Side-chain replacements in a nanobody against hemoglobin subunit zeta

The target was hemoglobin subunit zeta from Pelobates: MVLQDSERALIQTFCDKIAPKADALGVEIMERYANAYPQITDYFKKPDSSINKPVMIGHGGKLLISFGDAIKNYDNLKCSLGSLTDLHLNTHNVSREPYKLLNHSILITFAVNFSPEFKNYQMENAWRKFLDEIACVMTSKN

The starting binder was this nanobody, numbered sequentially like the target and not by an antibody scheme: QVQLQESGGGLVQAGGSLRLSCAASGSDISGGDMGWYRQAPGKQREFVAISGPDWEFYAGSVKGRFTISRDNAKNTVYLQMNSLEPEDTAVYYCNVLLGGEYYWGQGTQVTVSA

Structure prediction before any mutation:
């Protein structure tokens, strides 16, 4: 599951396109994700049980910015992902399905917003591998 | 390039079962993410189920009653719907995310009478 040099280059180039739009894309990602997995809102609730929507929506943008940092420091991926440790989807359950669903939501958002740049099997495959590796690192910390 | 055709919808009484099919043509979808969504009149389209290459996920409202499966040799995804309730009445759409593209089918009507 290690990225080849050509795959790393594809992801780095695409991250430059994402960065100016990270906030808006992040909102779209989190809305798609929450539609499929409403229980995600439990991780963003205030003490009064209301949803902290600004924090939830802001998480998507942090995700996208962190991908740029992660690919630049790919050989040290675990250290690069430290800024994402605030989201704990289920630290006592080693289930990967919620992260797979999040990755699915990210890929849809890219497909919808970046035609023709993302309309490419090699680009999609590179992102699937990268996102799966990130999910693996995030779930290994328990 | 990918074309999706849903079938298997219809009228069924509450407690009954239906099996939806979504046949794909134009490309092999075995590496993609294949999903089912539904939309009732006057409501937003909502997630039902997704099958990735080696994982699956269900909306809470259908978990335990609906089963997504795929037959990669037939380039087809299925949704087995058991213990149907009137609130399951909707147009059901399949979709595929593959090759950087997000494809939708035309939808098939499911009506569950009390």
């Amino acid at each position: 599951m290690v990225l080849q040099d050509s795959e790393r280059a594809l992801i780095q180039t695409f991250c430059d396109k994402i960065a100016p739009k990270a906030d808006a894309l992040g909102v779209e990602i989190m809305e798609r994700y929450a539609n499929a997995y409403p229980q995600i809102t439990d991780y963003f609730k205030k003490p009064d049980s209301s949803i902290n929507k600004p924090v939830m929506i802001g998480h998507g943008g942090k995700l996208l910015i962190s991908f740029g940092d992660a690919i630049k420091n790919y050989d040290n991926l675990k250290c690069s992902l430290g800024s994402l440790t605030d989201l704990h989807l289920n630290t006592h359950n080693v289930s990967r399905e919620p992260y797979k669903l999040l990755n699915h939501s990210i890929l849809i958002t890219f497909a919808v917003n970046f035609s023709p740049e993302f309309k490419n099997y090699q680009m999609e495959n590179a992102w699937r591998k990268f996102l799966d590796e990130i999910a693996c690192v995030m779930t290994s910390k328990n | 390039q990918v074309q999706l055709q849903e079938s298997g919808g219809g009228l069924v009484q509450a407690g009954g079962s239906l099996r939806l099919s979504c046949a794909a043509s134009g490309s092999d979808i075995s590496g993609g993410d294949m999903g089912w969504y539904r939309q009732a009149p006057g409501k937003q389209r909502e997630f039902v189920a997704i099958s990735g290459p080696d994982w699956e996920f269900y909306a809470g409202s259908v978990k335990g009653r609906f089963t997504i499966s795929r037959d990669n040799a037939k380039n087809t995804v299925y949704l087995q719907m058991n213990s149907l309730e009137p609130e399951d009445t909707a147009v059901y759409y399949c979709n595929v995310l593959l090759g950087g593209e997000y494809y939708w089918g035309q939808g098939t009507q499911v009506t569950v009478s009390a």

All structures and outcomes described here were computed, and none was tested in the laboratory.

The first variant changed G to F at position 99 in the binder's CDR3, and predicted binding was essentially unchanged. The glycine had used its backbone to hydrogen bond with target N120 and E124, and phenylalanine kept those bonds. Its ring settled against target Y121, while binder L98 lost contact with that tyrosine. One hydrophobic contact seemed simply to have been traded for another, and the starting design was retained.

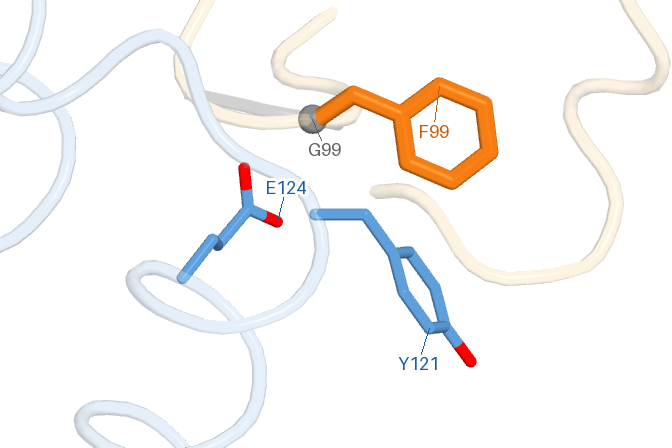
G to F at position 99 near target Y121 and E124, with the old side chain gray, the new one orange and target residues blue. Here and below, any dashes link polar atoms that lie close in one sampled model; the discussion ignores those that don't recur across predictions.

Replacing I with L at position 50, in CDR2, was predicted to make binding worse. The isoleucine had rested against H104 on a target helix, but the leucine variant could not be placed reliably on the target. The two side chains are equally large and hydrophobic, so shape was the likely issue: leucine branches one carbon farther from the backbone. The isoleucine stayed.

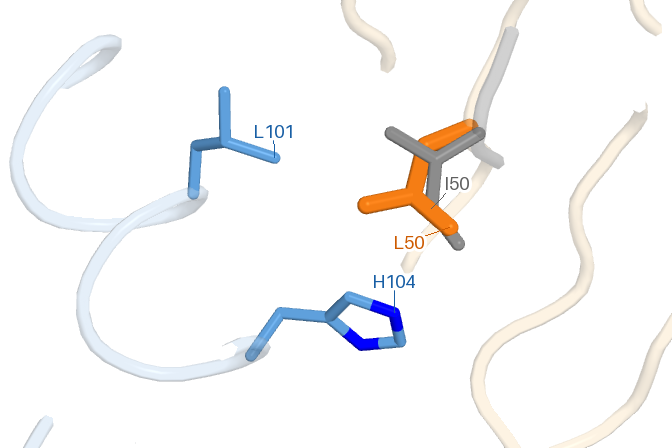
I to L at position 50, beside target L101 and H104.

A change of I to T at position 50 also scored below the starting design, and its binding arrangement was uncertain. Threonine branches close to the backbone, as isoleucine does, but is smaller and carries a hydroxyl. That polar group may have been poorly suited to nonpolar packing against target H104. The replacement was dropped.

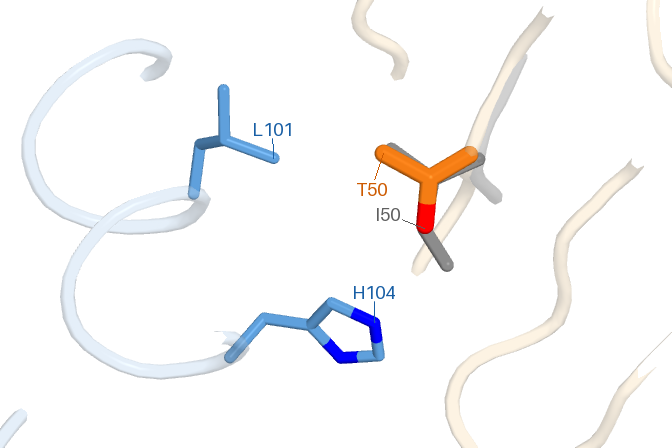
I to T at position 50, overlaid on the earlier design's pose near target L101 and H104.

Elsewhere in CDR2, F to K at position 57 was expected to reduce affinity sharply. The phenylalanine ring had lain against target Y37, E97 and L101, and no dependable complex emerged with lysine. Although a positive charge might seem a good partner for E97, a flexible chain probably could not stand in for a flat ring across this patch. The starting design remained the best so far.

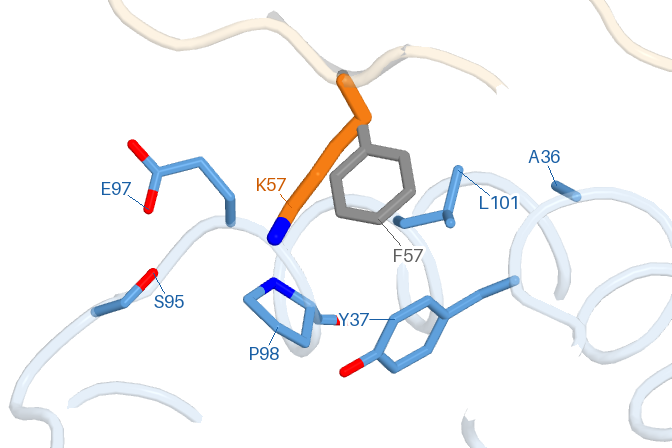
F to K at position 57, superimposed on the earlier pose among target A36, Y37, E97 and L101.

With F to H at position 57, the nanobody was predicted to bind better. Histidine preserved the packing against target Y37 and L101, and it formed hydrogen bonds to E97 and the backbone of A36. A ring with polar nitrogens plausibly suited this partly hydrophobic, partly polar surface, at least in this version of the binder. The variant became the best design so far.

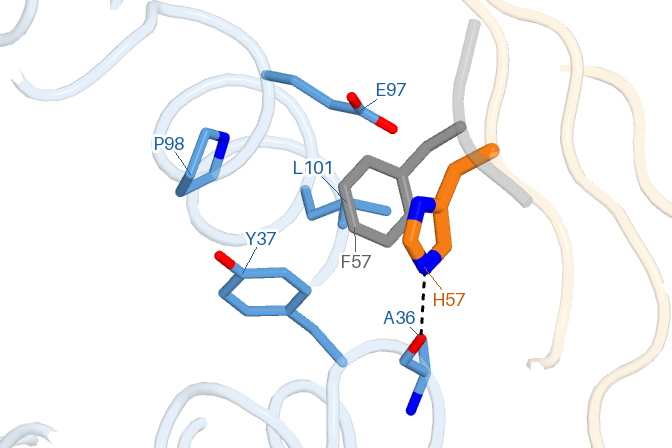
F to H at position 57, surrounded by target A36, Y37, E97 and L101.

The next replacement, L to R at position 97 in CDR3, brought a large predicted loss. The leucine had nestled against target H104, L107 and I108, a largely nonpolar stretch of helix. The arginine variant had no trustworthy placement, so its contacts were unknown. Burying a long, charged side chain there would be costly, particularly with the target's own R128 nearby, and leucine was kept.

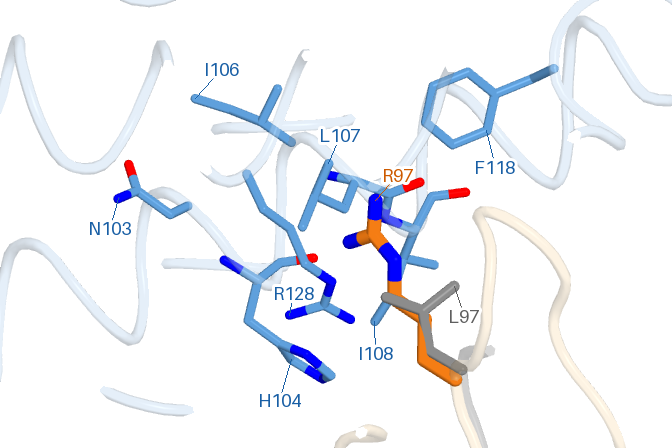
L to R at position 97, laid over the earlier pose with target H104, L107, I108 and R128.

Changing D to R at position 54 in CDR2 scored far below the best design so far. The aspartate had formed a salt bridge with target K100, whereas the variant's position on the target was unresolved. Reversing the charge presumably turned attraction into repulsion, while also adding bulk. The aspartate was retained.

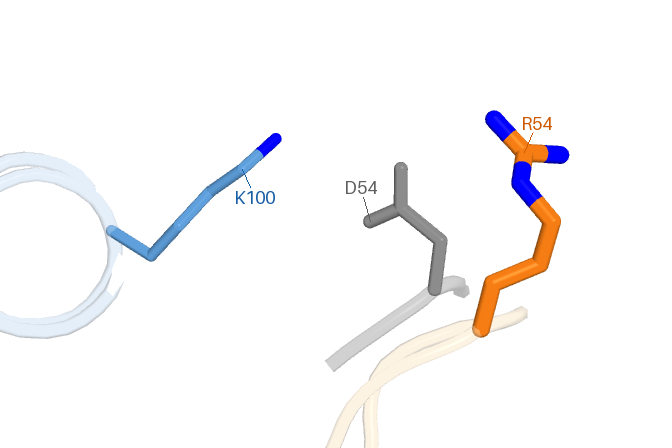
D to R at position 54, placed on the earlier design's pose next to target K100.

For Y to L at position 102 in CDR3, predicted binding was improved. Tyrosine had packed against target I108, and leucine reached both I108 and V112. These aliphatic residues lie about a helical turn apart, and a compact, branched side chain may have fitted between them more snugly than a broad ring with a hydroxyl. This replacement was carried forward alongside binder H57.

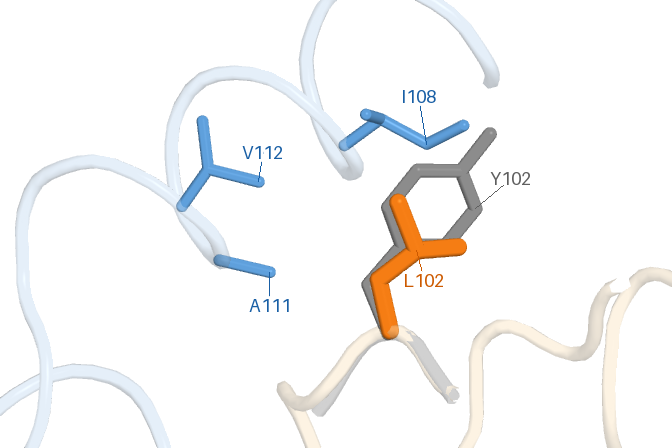
Y to L at position 102, facing target I108, A111 and V112.

A further replacement there, L to M at position 102, was predicted to bind much worse. Methionine still touched target I108 but no longer V112, and binder L98 lost its contact with target Y121. The unbranched, flexible chain may have held CDR3 less firmly than leucine did. These modest contact changes did not fully account for so large a drop. Leucine stayed in place.

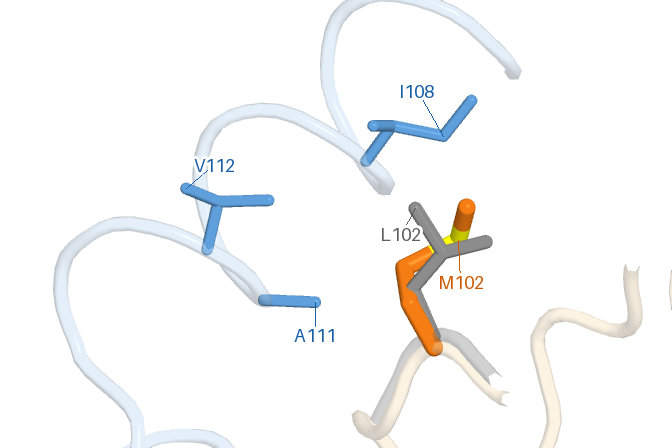
L to M at position 102, alongside target I108, A111 and V112.

Back in CDR2, I to V at position 50 was expected to enhance affinity. Valine packed against target H104 just as isoleucine had, so the contacts alone did not explain the gain. Taken with the leucine and threonine variants, it suggested a preference for a nonpolar side chain branched close to the backbone, with the smaller one fitting more comfortably. The best design so far now carried V50, H57 and L102.

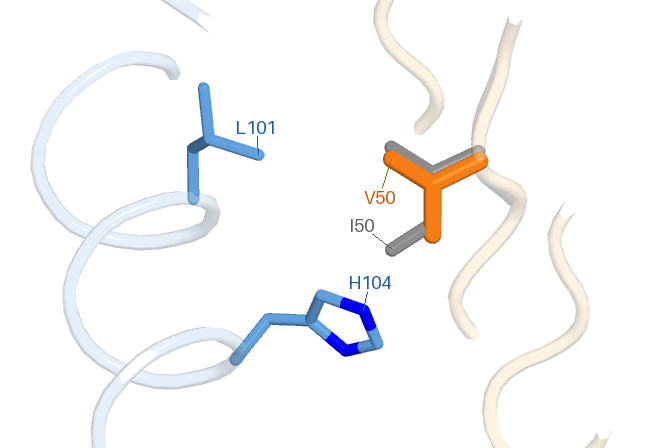
I to V at position 50, close to target L101 and H104.

The reversal of H to F at position 57 scored about level with that design. Phenylalanine gave up the hydrogen bonds to target A36 and E97, kept the packing on Y37, E97 and L101, and also reached P98. Binder F47, in the framework, gained contact with target L101, while binder D54 lost its salt bridge to K100. Extra packing may have offset the lost polar contacts, and histidine's earlier advantage seemed to depend on the rest of the binder. H57 was kept.

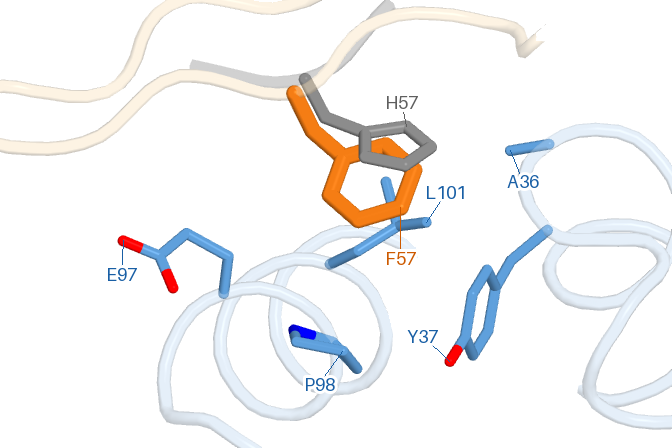
H to F at position 57, amid target A36, Y37, E97, P98 and L101.

In CDR1, D to S at position 33 led to a steep fall in predicted binding. The aspartate had packed against and hydrogen bonded to target H104 while forming a salt bridge with R128. With serine, the complex could not be modelled with confidence. A short, neutral side chain cannot supply that charge pairing and probably could not link the two target residues. The replacement was discarded.

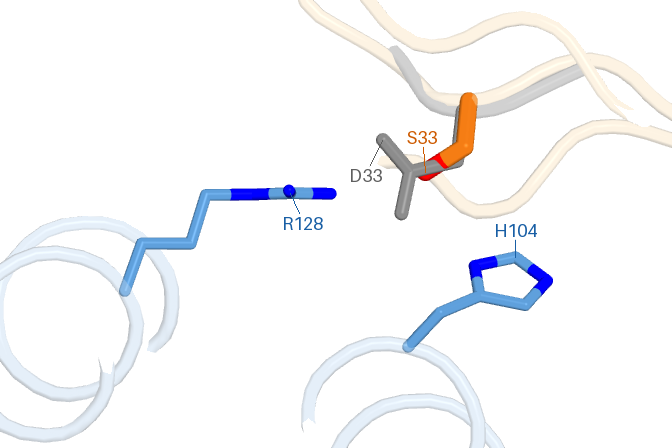
D to S at position 33, overlaid on the earlier pose by target H104 and R128.

Replacing E with D at position 101 in CDR3 made no appreciable difference to predicted binding. Both acids lay against K119, in a target loop, and formed a salt bridge with it. Binder L97 also picked up contact with target I108, without evident benefit. The long, flexible lysine could probably reach either acid, and glutamate was retained.

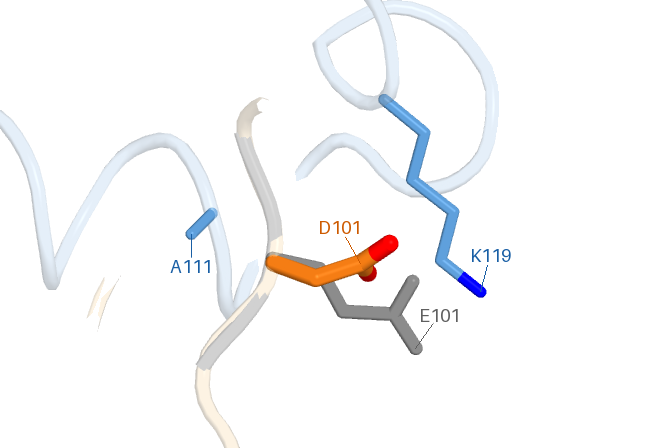
E to D at position 101, with target A111 and K119.

The variant with L to V at position 98 was predicted to bind about as well as the best design so far. Valine maintained this CDR3 residue's packing against target Y121, and binder L97 again gained contact with I108. Either aliphatic side chain appeared adequate against the tyrosine, so the design was left as it was.

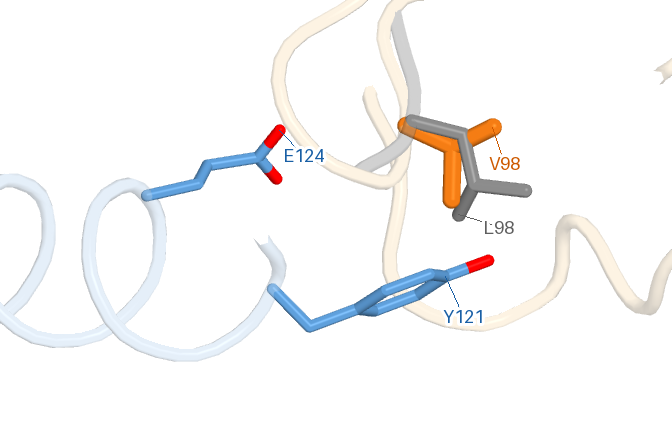
L to V at position 98, near target Y121 and E124.

With E to N at position 56 in CDR2, predicted binding was effectively the same. Glutamate had only grazed target E97, as did asparagine. Removing a negative charge near another might have been expected to help, but the residue was probably too peripheral to matter. The replacement was not adopted.

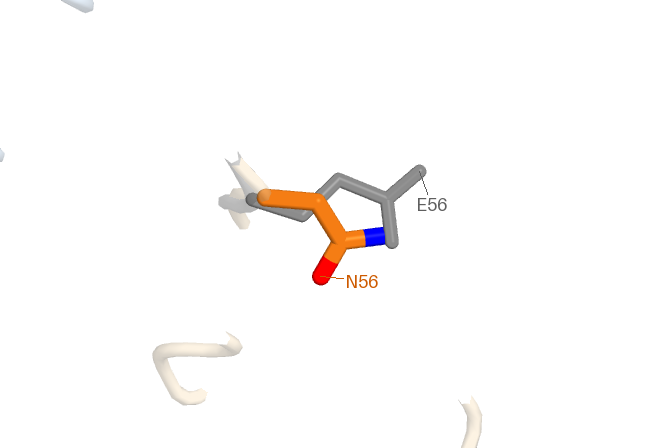
E to N at position 56, with no target residue close enough to be drawn.

Changing G to I at position 100 in CDR3 was expected to reduce affinity greatly. The glycine backbone had hydrogen bonded to target E124. Isoleucine instead packed against target F110, A111 and F118 and made a backbone hydrogen bond to S115, while binder L97 gained contact with H104 and I108. However, binder G99 lost its bonds to N120 and E124, L98 left Y121, and binder E101 came close to the like-charged E124. The bulky side chain apparently rearranged the loop at a cost that the new packing could not repay, and glycine was kept.

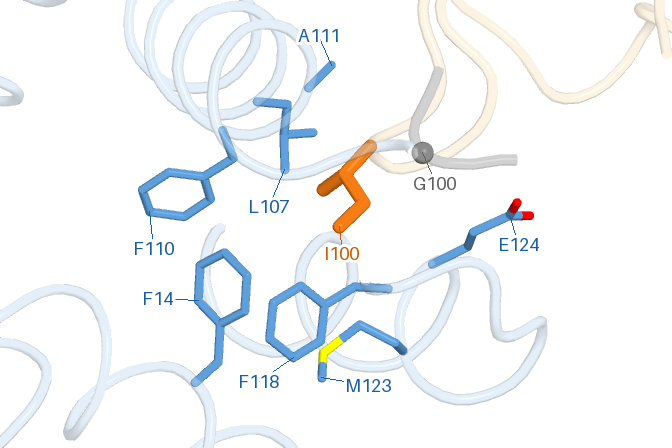
G to I at position 100, among target F110, A111, F118 and E124.

The best design overall combined I to V at position 50, F to H at position 57 and Y to L at position 102. It was predicted to bind far better than the starting nanobody, with a confidently modelled interface.

Its sequence was: QVQLQESGGGLVQAGGSLRLSCAASGSDISGGDMGWYRQAPGKQREFVAVSGPDWEHYAGSVKGRFTISRDNAKNTVYLQMNSLEPEDTAVYYCNVLLGGELYWGQGTQVTVSA

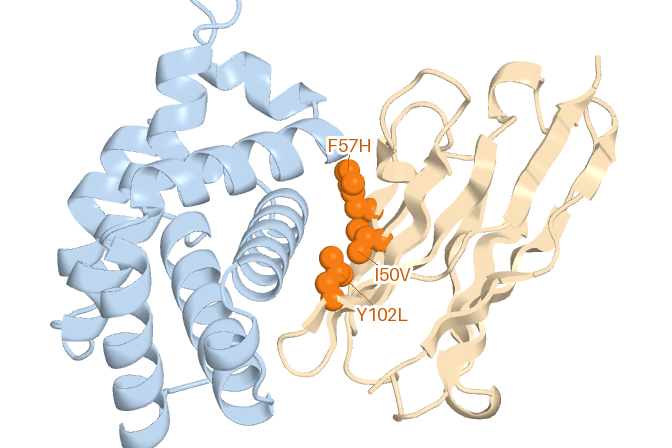
The whole final complex, with the target pale blue, the binder pale orange and side chains that differ from the start as orange spheres.

Overall, the predictions favored a binder that packed closely along the target helix bearing L101, H104, L107 and I108 while pairing with the surrounding charges. They supported aspartates at binder positions 33 and 54, facing target R128 and K100, and either acid at 101, facing K119. Position 57 called for a ring, with histidine and phenylalanine comparable in the final background. The preferred hydrophobic residues were valine at 50 against H104, leucine at 97 against L107 and leucine at 102 against I108. Binder F47 and W55 also packed against the target but were never varied.

In CDR3, the predictions favored glycine at 100 and intact backbone hydrogen bonds to target N120 and E124, while positions 98 and 99, like 56 in CDR2, tolerated the replacements tried. They argued against positive charges at 54, 57 and 97, loss of the acid at 33, leucine or threonine at 50, methionine at 102, and bulk at 100 that bought new packing at the expense of the loop's existing hydrogen bonds.